Researcher: This site mixes acidic and basic side chains with greasy patches and a stretch of β-strand, so a binder must make up for the water it strips from polar groups while fitting the nonpolar ones. The target is molybdenum cofactor biosynthesis protein B from Acidobacteriota, and the design is an 88-residue minibinder.

Target sequence: MGEQTINCAIVTISDTRTAADDKSGDALPNLVAASGFVVVERSIVADDRARIAKVLRELCYRDDISLILTTGGTGISPRDVTPEATRDVVGIEIPGIAEAMRRETAGKTRTAMLSRGLAGIANSTLIVNLPGSPNGVVECYGVIEEILRHALNQIAGRADHG

Starting binder: MRAVVELEGDWVVVEIRDARGRYPGTVRVDIEDDAPAEVLSNVLELAAQIIKAAGASEAEAQRALAQIERETRRAIREYEERQRRRRQ

This is the structural model for those sequences.
Amino acid sequence: MGEQTINCAIVTISDTRTAADDKSGDALPNLVAASGFVVVERSIVADDRARIAKVLRELCYRDDISLILTTGGTGISPRDVTPEATRDVVGIEIPGIAEAMRRETAGKTRTAMLSRGLAGIANSTLIVNLPGSPNGVVECYGVIEEILRHALNQIAGRADHG
Amino acid sequence: MRAVVELEGDWVVVEIRDARGRYPGTVRVDIEDDAPAEVLSNVLELAAQIIKAAGASEAEAQRALAQIERETRRAIREYEERQRRRRQ
């Protein structure tokens, strides 16, 4: 039945080289739309912990956004700070989401174990860190897609068991 | 297709509306650590995606993107002037 519109923001964590080569930003809006969600904002933010946290907080305070998907900044490079910025914002972490993404993609991408992405809740908004590569985005979104609407209903306090 | 381009702190913000005033989306691009040409490229690329998804004709898209480019260049110049003043 799920008649409620789910509005999503997509936040790309860019490096200093270019956002023009970031093809993960193209794939993710299409995947989100195919799930029946609506992308209402697309942002590009620098690899800076405070700036990432600021944009995430601002999006979480918008009443019209219930899902935030980040792409990039989740590896082990010194510049990869998206998980730290996300942890600065969320009040509740959901370790099972990130664990499932790493576990279910490891067969195709052995470096999945190096991902430090997380998922959590801030101000009734679900935030999920996705990897920066186009293949990583497609694989990880595929892992979580089927549970997103249920999770969002739970966060909103709606009973939706199926 | 109509756009409003503003400088909000360290961000270029582009709000895009279709001809009937509906809201296809917003672009936000961080300006602080990128060269002006990269900021402009990022703004135009994301705006083009939103405009295309909204179903704009090629002519409408070209006009909207030309307007966004001019206003983004202006916003970048304003940001640079502001940063020079802060360093004094």

What are the comparisons based on?

Modeller: The structures and the changes in binding are all computed from modelled interfaces, not measured. Each candidate is built on, and compared with, the best design so far, which I call the template.

Researcher: What does E32D, in a binder loop, do?

Modeller: It is predicted to be neutral. Asp keeps the negative charge of Glu on a shorter side chain. Neither this candidate nor the starting binder can be placed reliably on the target, so there are no trustworthy contacts to compare. The template keeps Glu32.

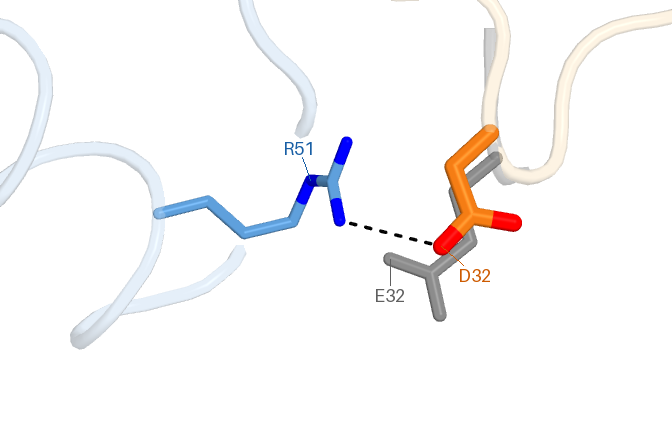
The E32D swap near target Arg51, with the old side chain in gray, the new one in orange and the target in blue. Here and below, any dashes link polar atoms that lie close in one sampled model; only those that persist from model to model count as bonds in the text.

Researcher: And N42E, in the binder's first helix?

Modeller: That candidate ranks lower. A compact, neutral amide becomes a longer, charged side chain, but the binding geometry is uncertain with either, which leaves the cause open.

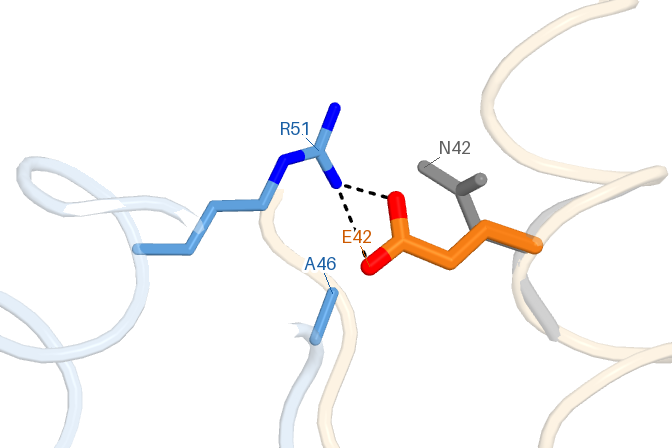
N42E with target Ala46 and Arg51, the old binder overlaid on the new pose.

Researcher: What about a nonpolar residue there, N42M?

Modeller: Predicted affinity decreases again, and the placement remains unsettled. Glu and Met differ in polarity, yet both are longer than Asn, so size may be the shared problem. Binder Asn42 stays.

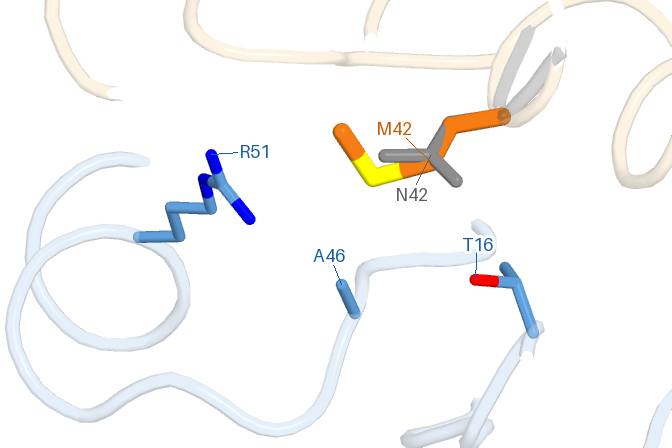
N42M with target Thr16, Ala46 and Arg51, the old binder overlaid on the new pose.

Researcher: How does D30P fare, in the binder's third strand?

Modeller: It is predicted to be deleterious. Proline removes both the carboxylate and the backbone NH that a strand uses for pairing. Either loss could matter, though neither design docks clearly enough to tell.

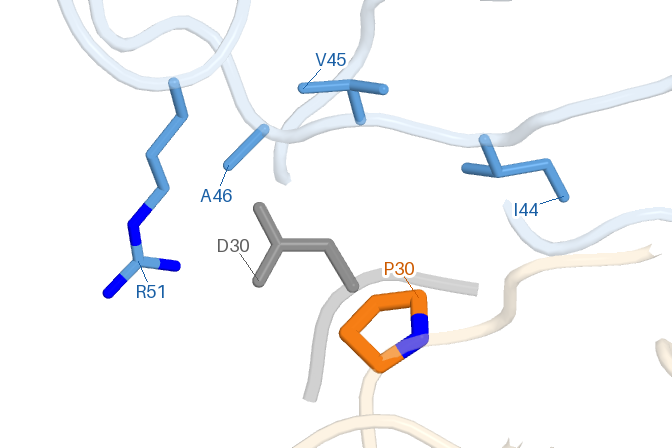
D30P beside target Ile44, Val45, Ala46 and Arg51.

Researcher: And reversing that charge with D30K?

Modeller: This also ranks below the template, again without a dependable pose. Lys retains the backbone NH, so what it shares with Pro is the loss of the acid. That suggests the side chain of binder Asp30 is useful, and it remains.

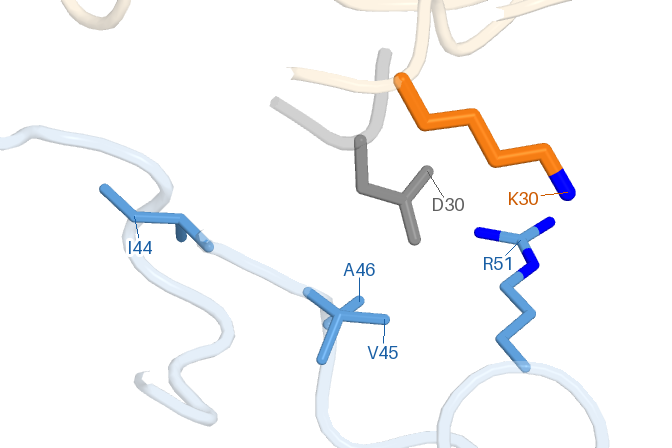
D30K beside target Ile44, Val45, Ala46 and Arg51.

Researcher: What happens with R28Q, on the same strand?

Modeller: Predicted affinity decreases. Gln can still form hydrogen bonds, but it lacks the charge and reach of Arg. With both poses in doubt, I cannot name a lost partner. The template keeps Arg28.

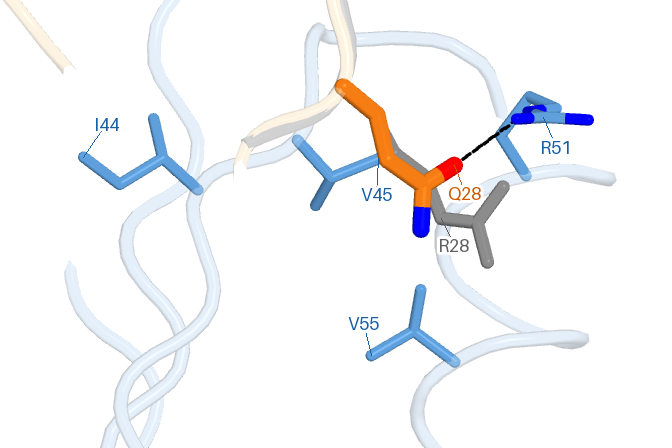
R28Q with target Ile44, Val45, Arg51 and Val55, the old binder overlaid on the new pose.

Researcher: And next door, V27Q?

Modeller: The candidate ranks lower, so the swap is dropped. Val is β-branched and suits a strand, whereas Gln is longer and polar. The binder's own strand may suffer, but there is no reliable interface to check that against.

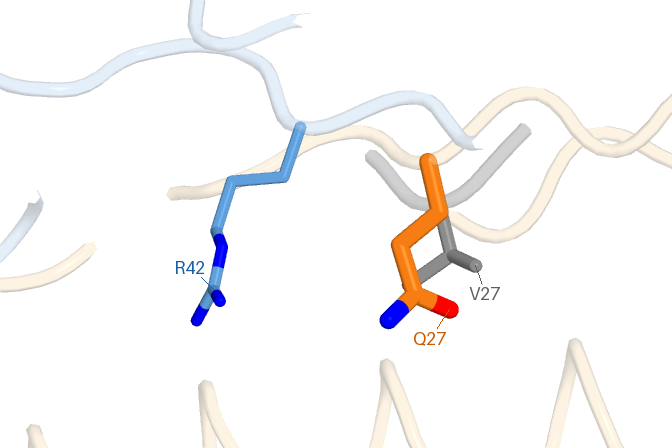
V27Q shown with target Arg42.

Researcher: Back in the first helix, what does E45R do?

Modeller: Predicted affinity increases, and this candidate becomes the template. The binder now takes a well-defined position, with its Arg45 lying against target Asp22 in a salt bridge. Glu would bring a negative charge toward that acidic loop residue, so the reversal plausibly turns repulsion into attraction.

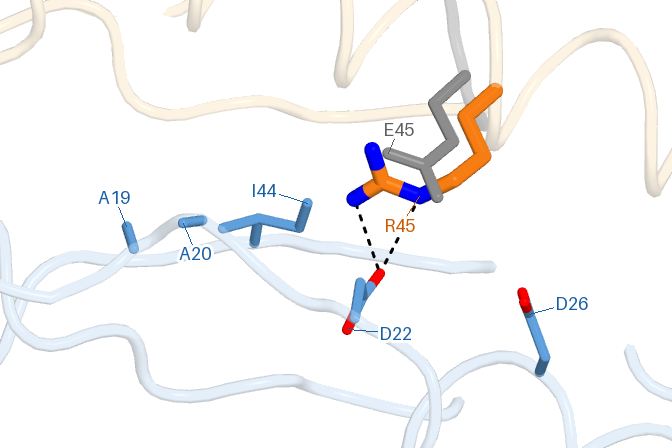
E45R among target Ala19, Ala20, Asp22, Asp26 and Ile44.

Researcher: Further along that helix, how about A53Q?

Modeller: It ranks far higher and is carried forward with Arg45. Binder Ala53 has no lasting contact with the target, while Gln53 reaches the backbone of target Val39 and forms a hydrogen bond. Binder Arg45 also gains a salt bridge to target Asp26. I infer that an anchor about two turns from Arg45 helps seat the whole helix.

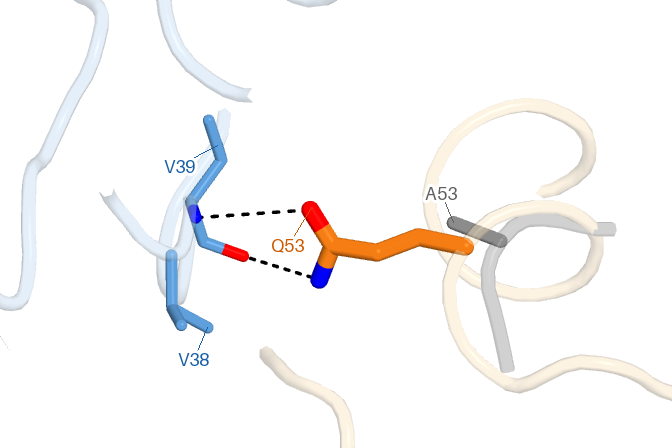
A53Q next to target Val38 and Val39.

Researcher: What does V27L do in this template's third strand?

Modeller: It is predicted to be deleterious. Val and Leu both only graze target Arg42, and the differences appear elsewhere. Binder Gln53 trades its hydrogen bond to the target Val39 backbone for one to target Arg42. Binder Arg45 escapes the like charge of that arginine but loses its bridge to target Asp26. Leu, like Gln earlier, is larger than Val and lacks β-branching, which may shift the helix relative to the strand. Val27 stays.

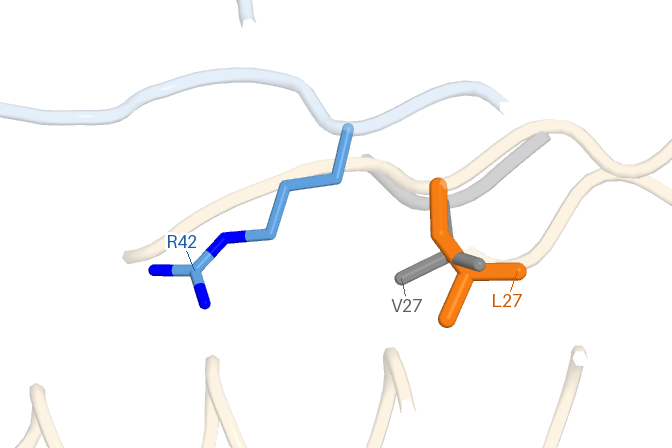
V27L shown with target Arg42.

Researcher: And R28M?

Modeller: Predicted affinity decreases sharply. In the template, binder Arg28 rests against target Glu41 and Ser43 and forms a salt bridge with Glu41, while its backbone pairs with those of target Arg42 and Ile44. Met offers length without charge, and the candidate no longer has a credible pose.

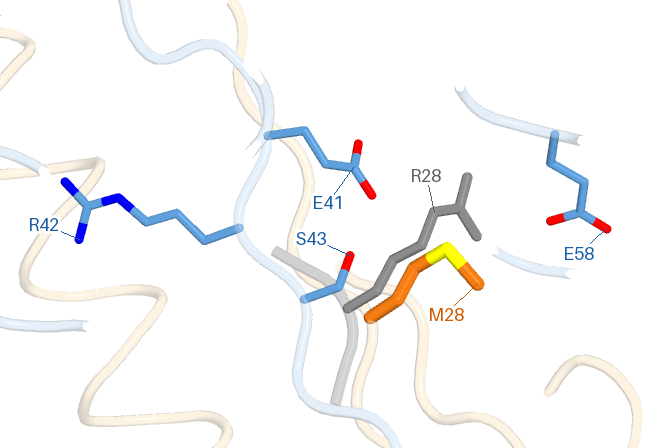
R28M with target Glu41, Arg42, Ser43 and Glu58.

Researcher: What about a β-branched residue there, R28I?

Modeller: That ranks far lower too, and the docking again becomes uncertain. Ile favors strands and could in principle make the same backbone bonds, but it cannot pair with the charge of target Glu41. Gln, Met and Ile all remove the positive charge and all rank lower, which points to the salt bridge as a reason to retain Arg28.

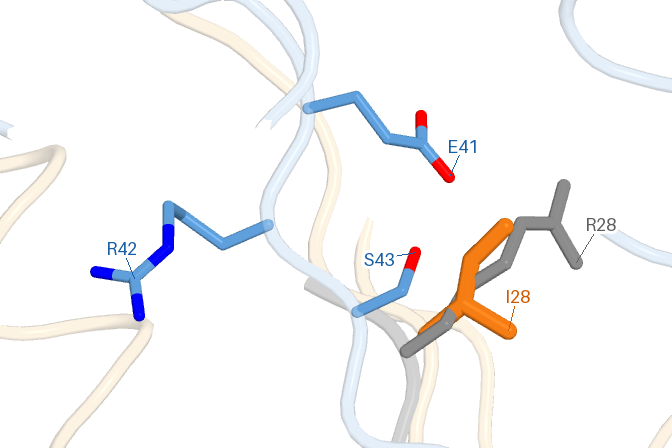
R28I with target Glu41, Arg42 and Ser43.

Researcher: How does D30P behave now that the template carries E45R/A53Q?

Modeller: It is predicted to be strongly deleterious. Binder Asp30 pairs its backbone with target Ile44, nestles against target Val45 and Ala46, hydrogen-bonds to the Ala46 backbone and bridges to target Arg51. Pro30 merely leans on Ile44.

The effects spread: binder Asp10 loses target Arg51, and binder Trp11 leaves target Val45. Binder Asp33 picks up a bridge to Arg51 and binder Glu38 meets target Arg17, but these apparently cannot make up for the disrupted pairing and lost acid.

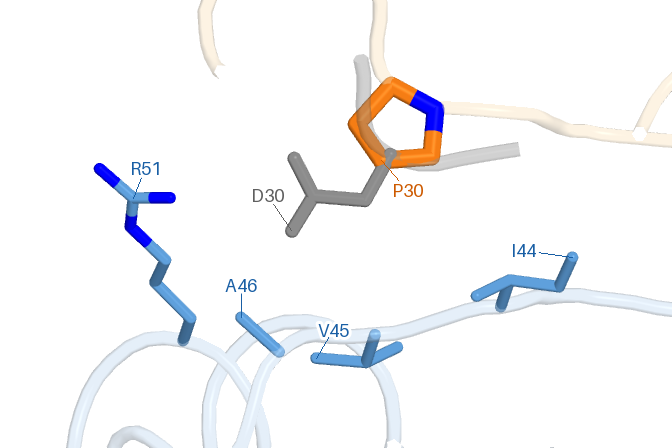
D30P shown against target Ile44, Val45, Ala46 and Arg51.

Researcher: And D30R?

Modeller: The candidate ranks far lower, with no reliable placement left. Arg would put a bulky positive group where Asp pairs with target Arg51. Taken with Lys and Pro, this suggests the position needs a small acidic residue, so the template holds on to Asp30.

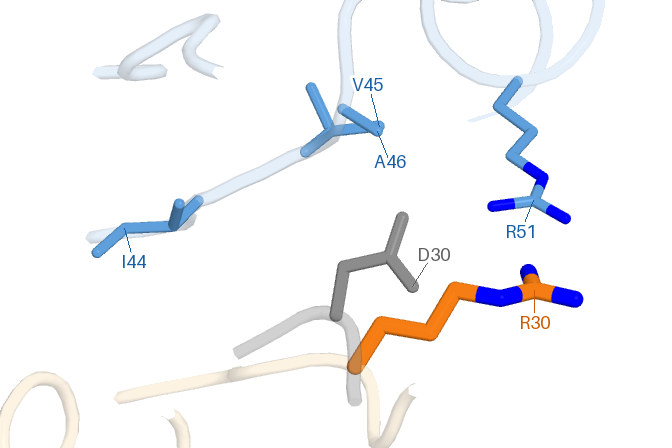
D30R beside target Ile44, Val45, Ala46 and Arg51.

Researcher: What about D10G, in a binder loop?

Modeller: Predicted affinity is essentially unchanged, and the swap is not adopted. Binder Asp10 forms a salt bridge with target Arg51, whereas Gly10 makes no persistent contact. The bridge may be dispensable because binder Asp30 already engages the same arginine.

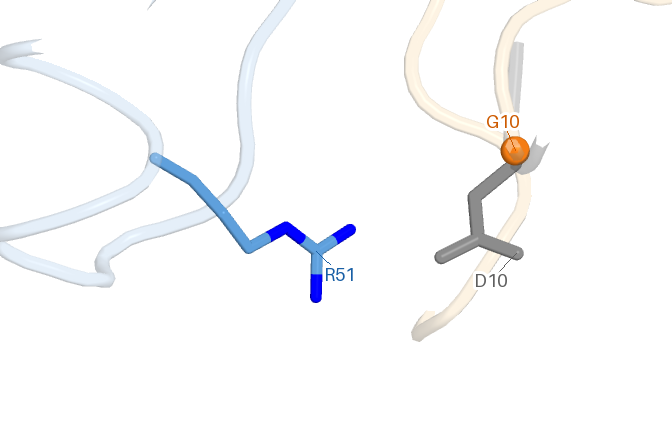
D10G shown with target Arg51.

Researcher: How does P24A do, at the start of the binder's third strand?

Modeller: It is predicted to be beneficial and joins the template. Pro and Ala both just brush target Val39 and Val40, so direct contact does not explain the gain. However, neighboring binder Tyr23 gains a hydrogen bond to target Arg62, and binder Arg45 settles against target Asp26, no longer close to target Arg42. Removing the proline ring may let the backbone adjust in ways that suit those residues.

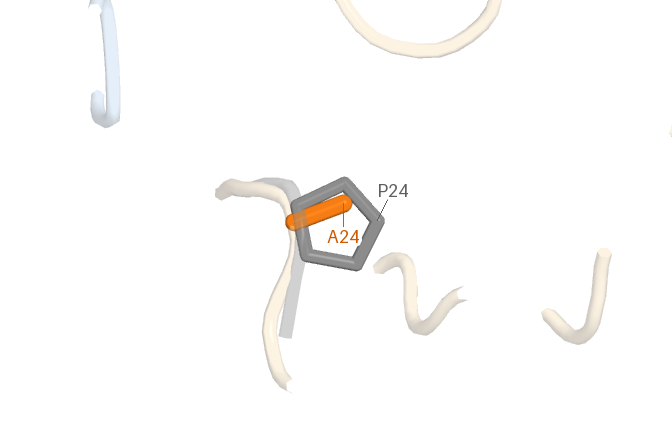
The P24A swap, with no target residue near enough to be drawn.

Researcher: And L46A, in the first helix?

Modeller: The ranking is about level, so Leu46 stays. Binder Leu46 touches target Arg42 and Ile44, while Ala reaches only Arg42. Its surroundings rearrange: binder Val29 meets target Ile44, binder Ile50 moves from target Val39 to Arg42, and binder Gln49 exchanges its hydrogen bond to target Asp26 for contact with target Pro29. Binder Arg45 also loses its close packing with Asp26. The gains and losses seem to cancel.

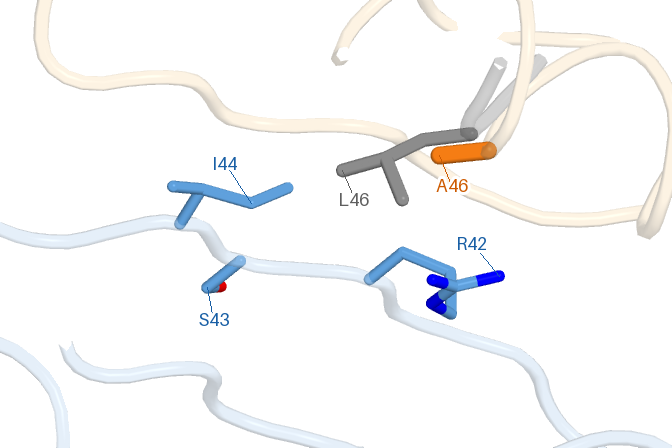
L46A facing target Arg42, Ser43 and Ile44.

Researcher: What does Y23W do, in the loop before the third strand?

Modeller: Predicted affinity decreases greatly. Binder Tyr23 lies against target Val40 and hydrogen-bonds to its backbone and to target Arg62. Trp keeps the packing but neither bond. Binder Arg45 and Ile50 also lose their packing with target Asp26 and Val39, respectively. A larger aromatic ring appears to be no substitute for the shape and hydroxyl of Tyr.

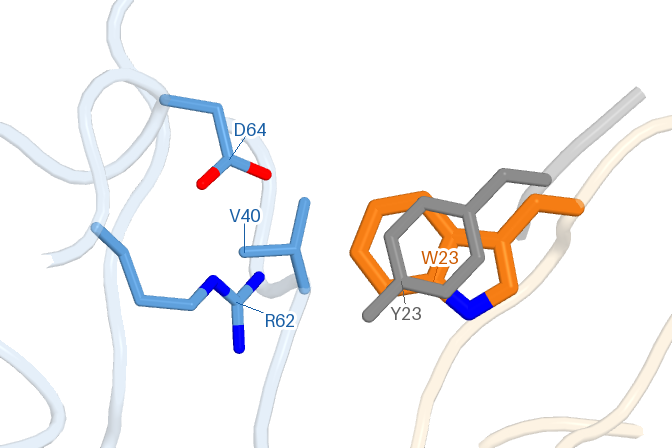
Y23W with target Val40, Arg62 and Asp64.

Researcher: Which candidate is best overall?

Modeller: The one carrying P24A/E45R/A53Q. It ranks far higher than the starting binder, and its interface is predicted with confidence.

Final binder: MRAVVELEGDWVVVEIRDARGRYAGTVRVDIEDDAPAEVLSNVLRLAAQIIKQAGASEAEAQRALAQIERETRRAIREYEERQRRRRQ

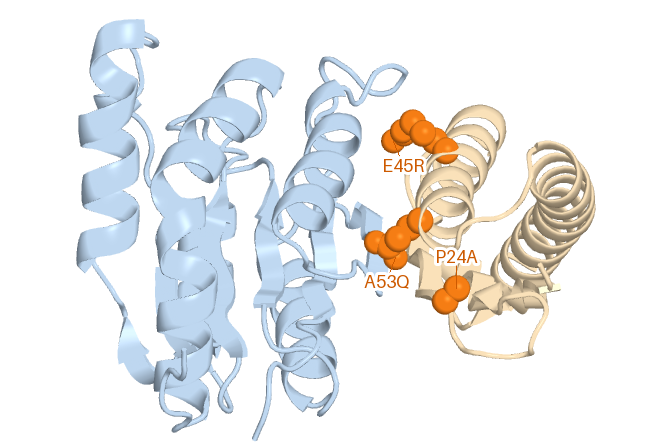
The whole final complex, with the target pale blue, the binder pale orange and the side chains of P24A/E45R/A53Q as orange spheres.

Researcher: So what does this target want from a binder?

Modeller: The predictions favor a binder strand whose Thr26, Arg28 and Asp30 pair backbone to backbone along target Val40, Arg42 and Ile44. Its side chains should match the charges opposite, with Arg28 facing target Glu41 and Asp30 facing target Arg51. Leading into that strand, they favor Tyr23, which hydrogen-bonds to target Val40 and Arg62, followed by Ala rather than Pro.

On the binder's helix, they favor a positive Arg45 for target Asp22 and Asp26, and a Gln53 long enough to reach the target Val39 backbone. Binder Trp11, Leu46 and Ile50 supply nonpolar contact, although trimming Leu46 is tolerated, as is shortening the loop acid at 32 or removing the one at 10.

The swaps they disfavor remove the binder's charge at 28, put proline or a base at 30, lengthen Val27 or Asn42, or replace Tyr23 with Trp.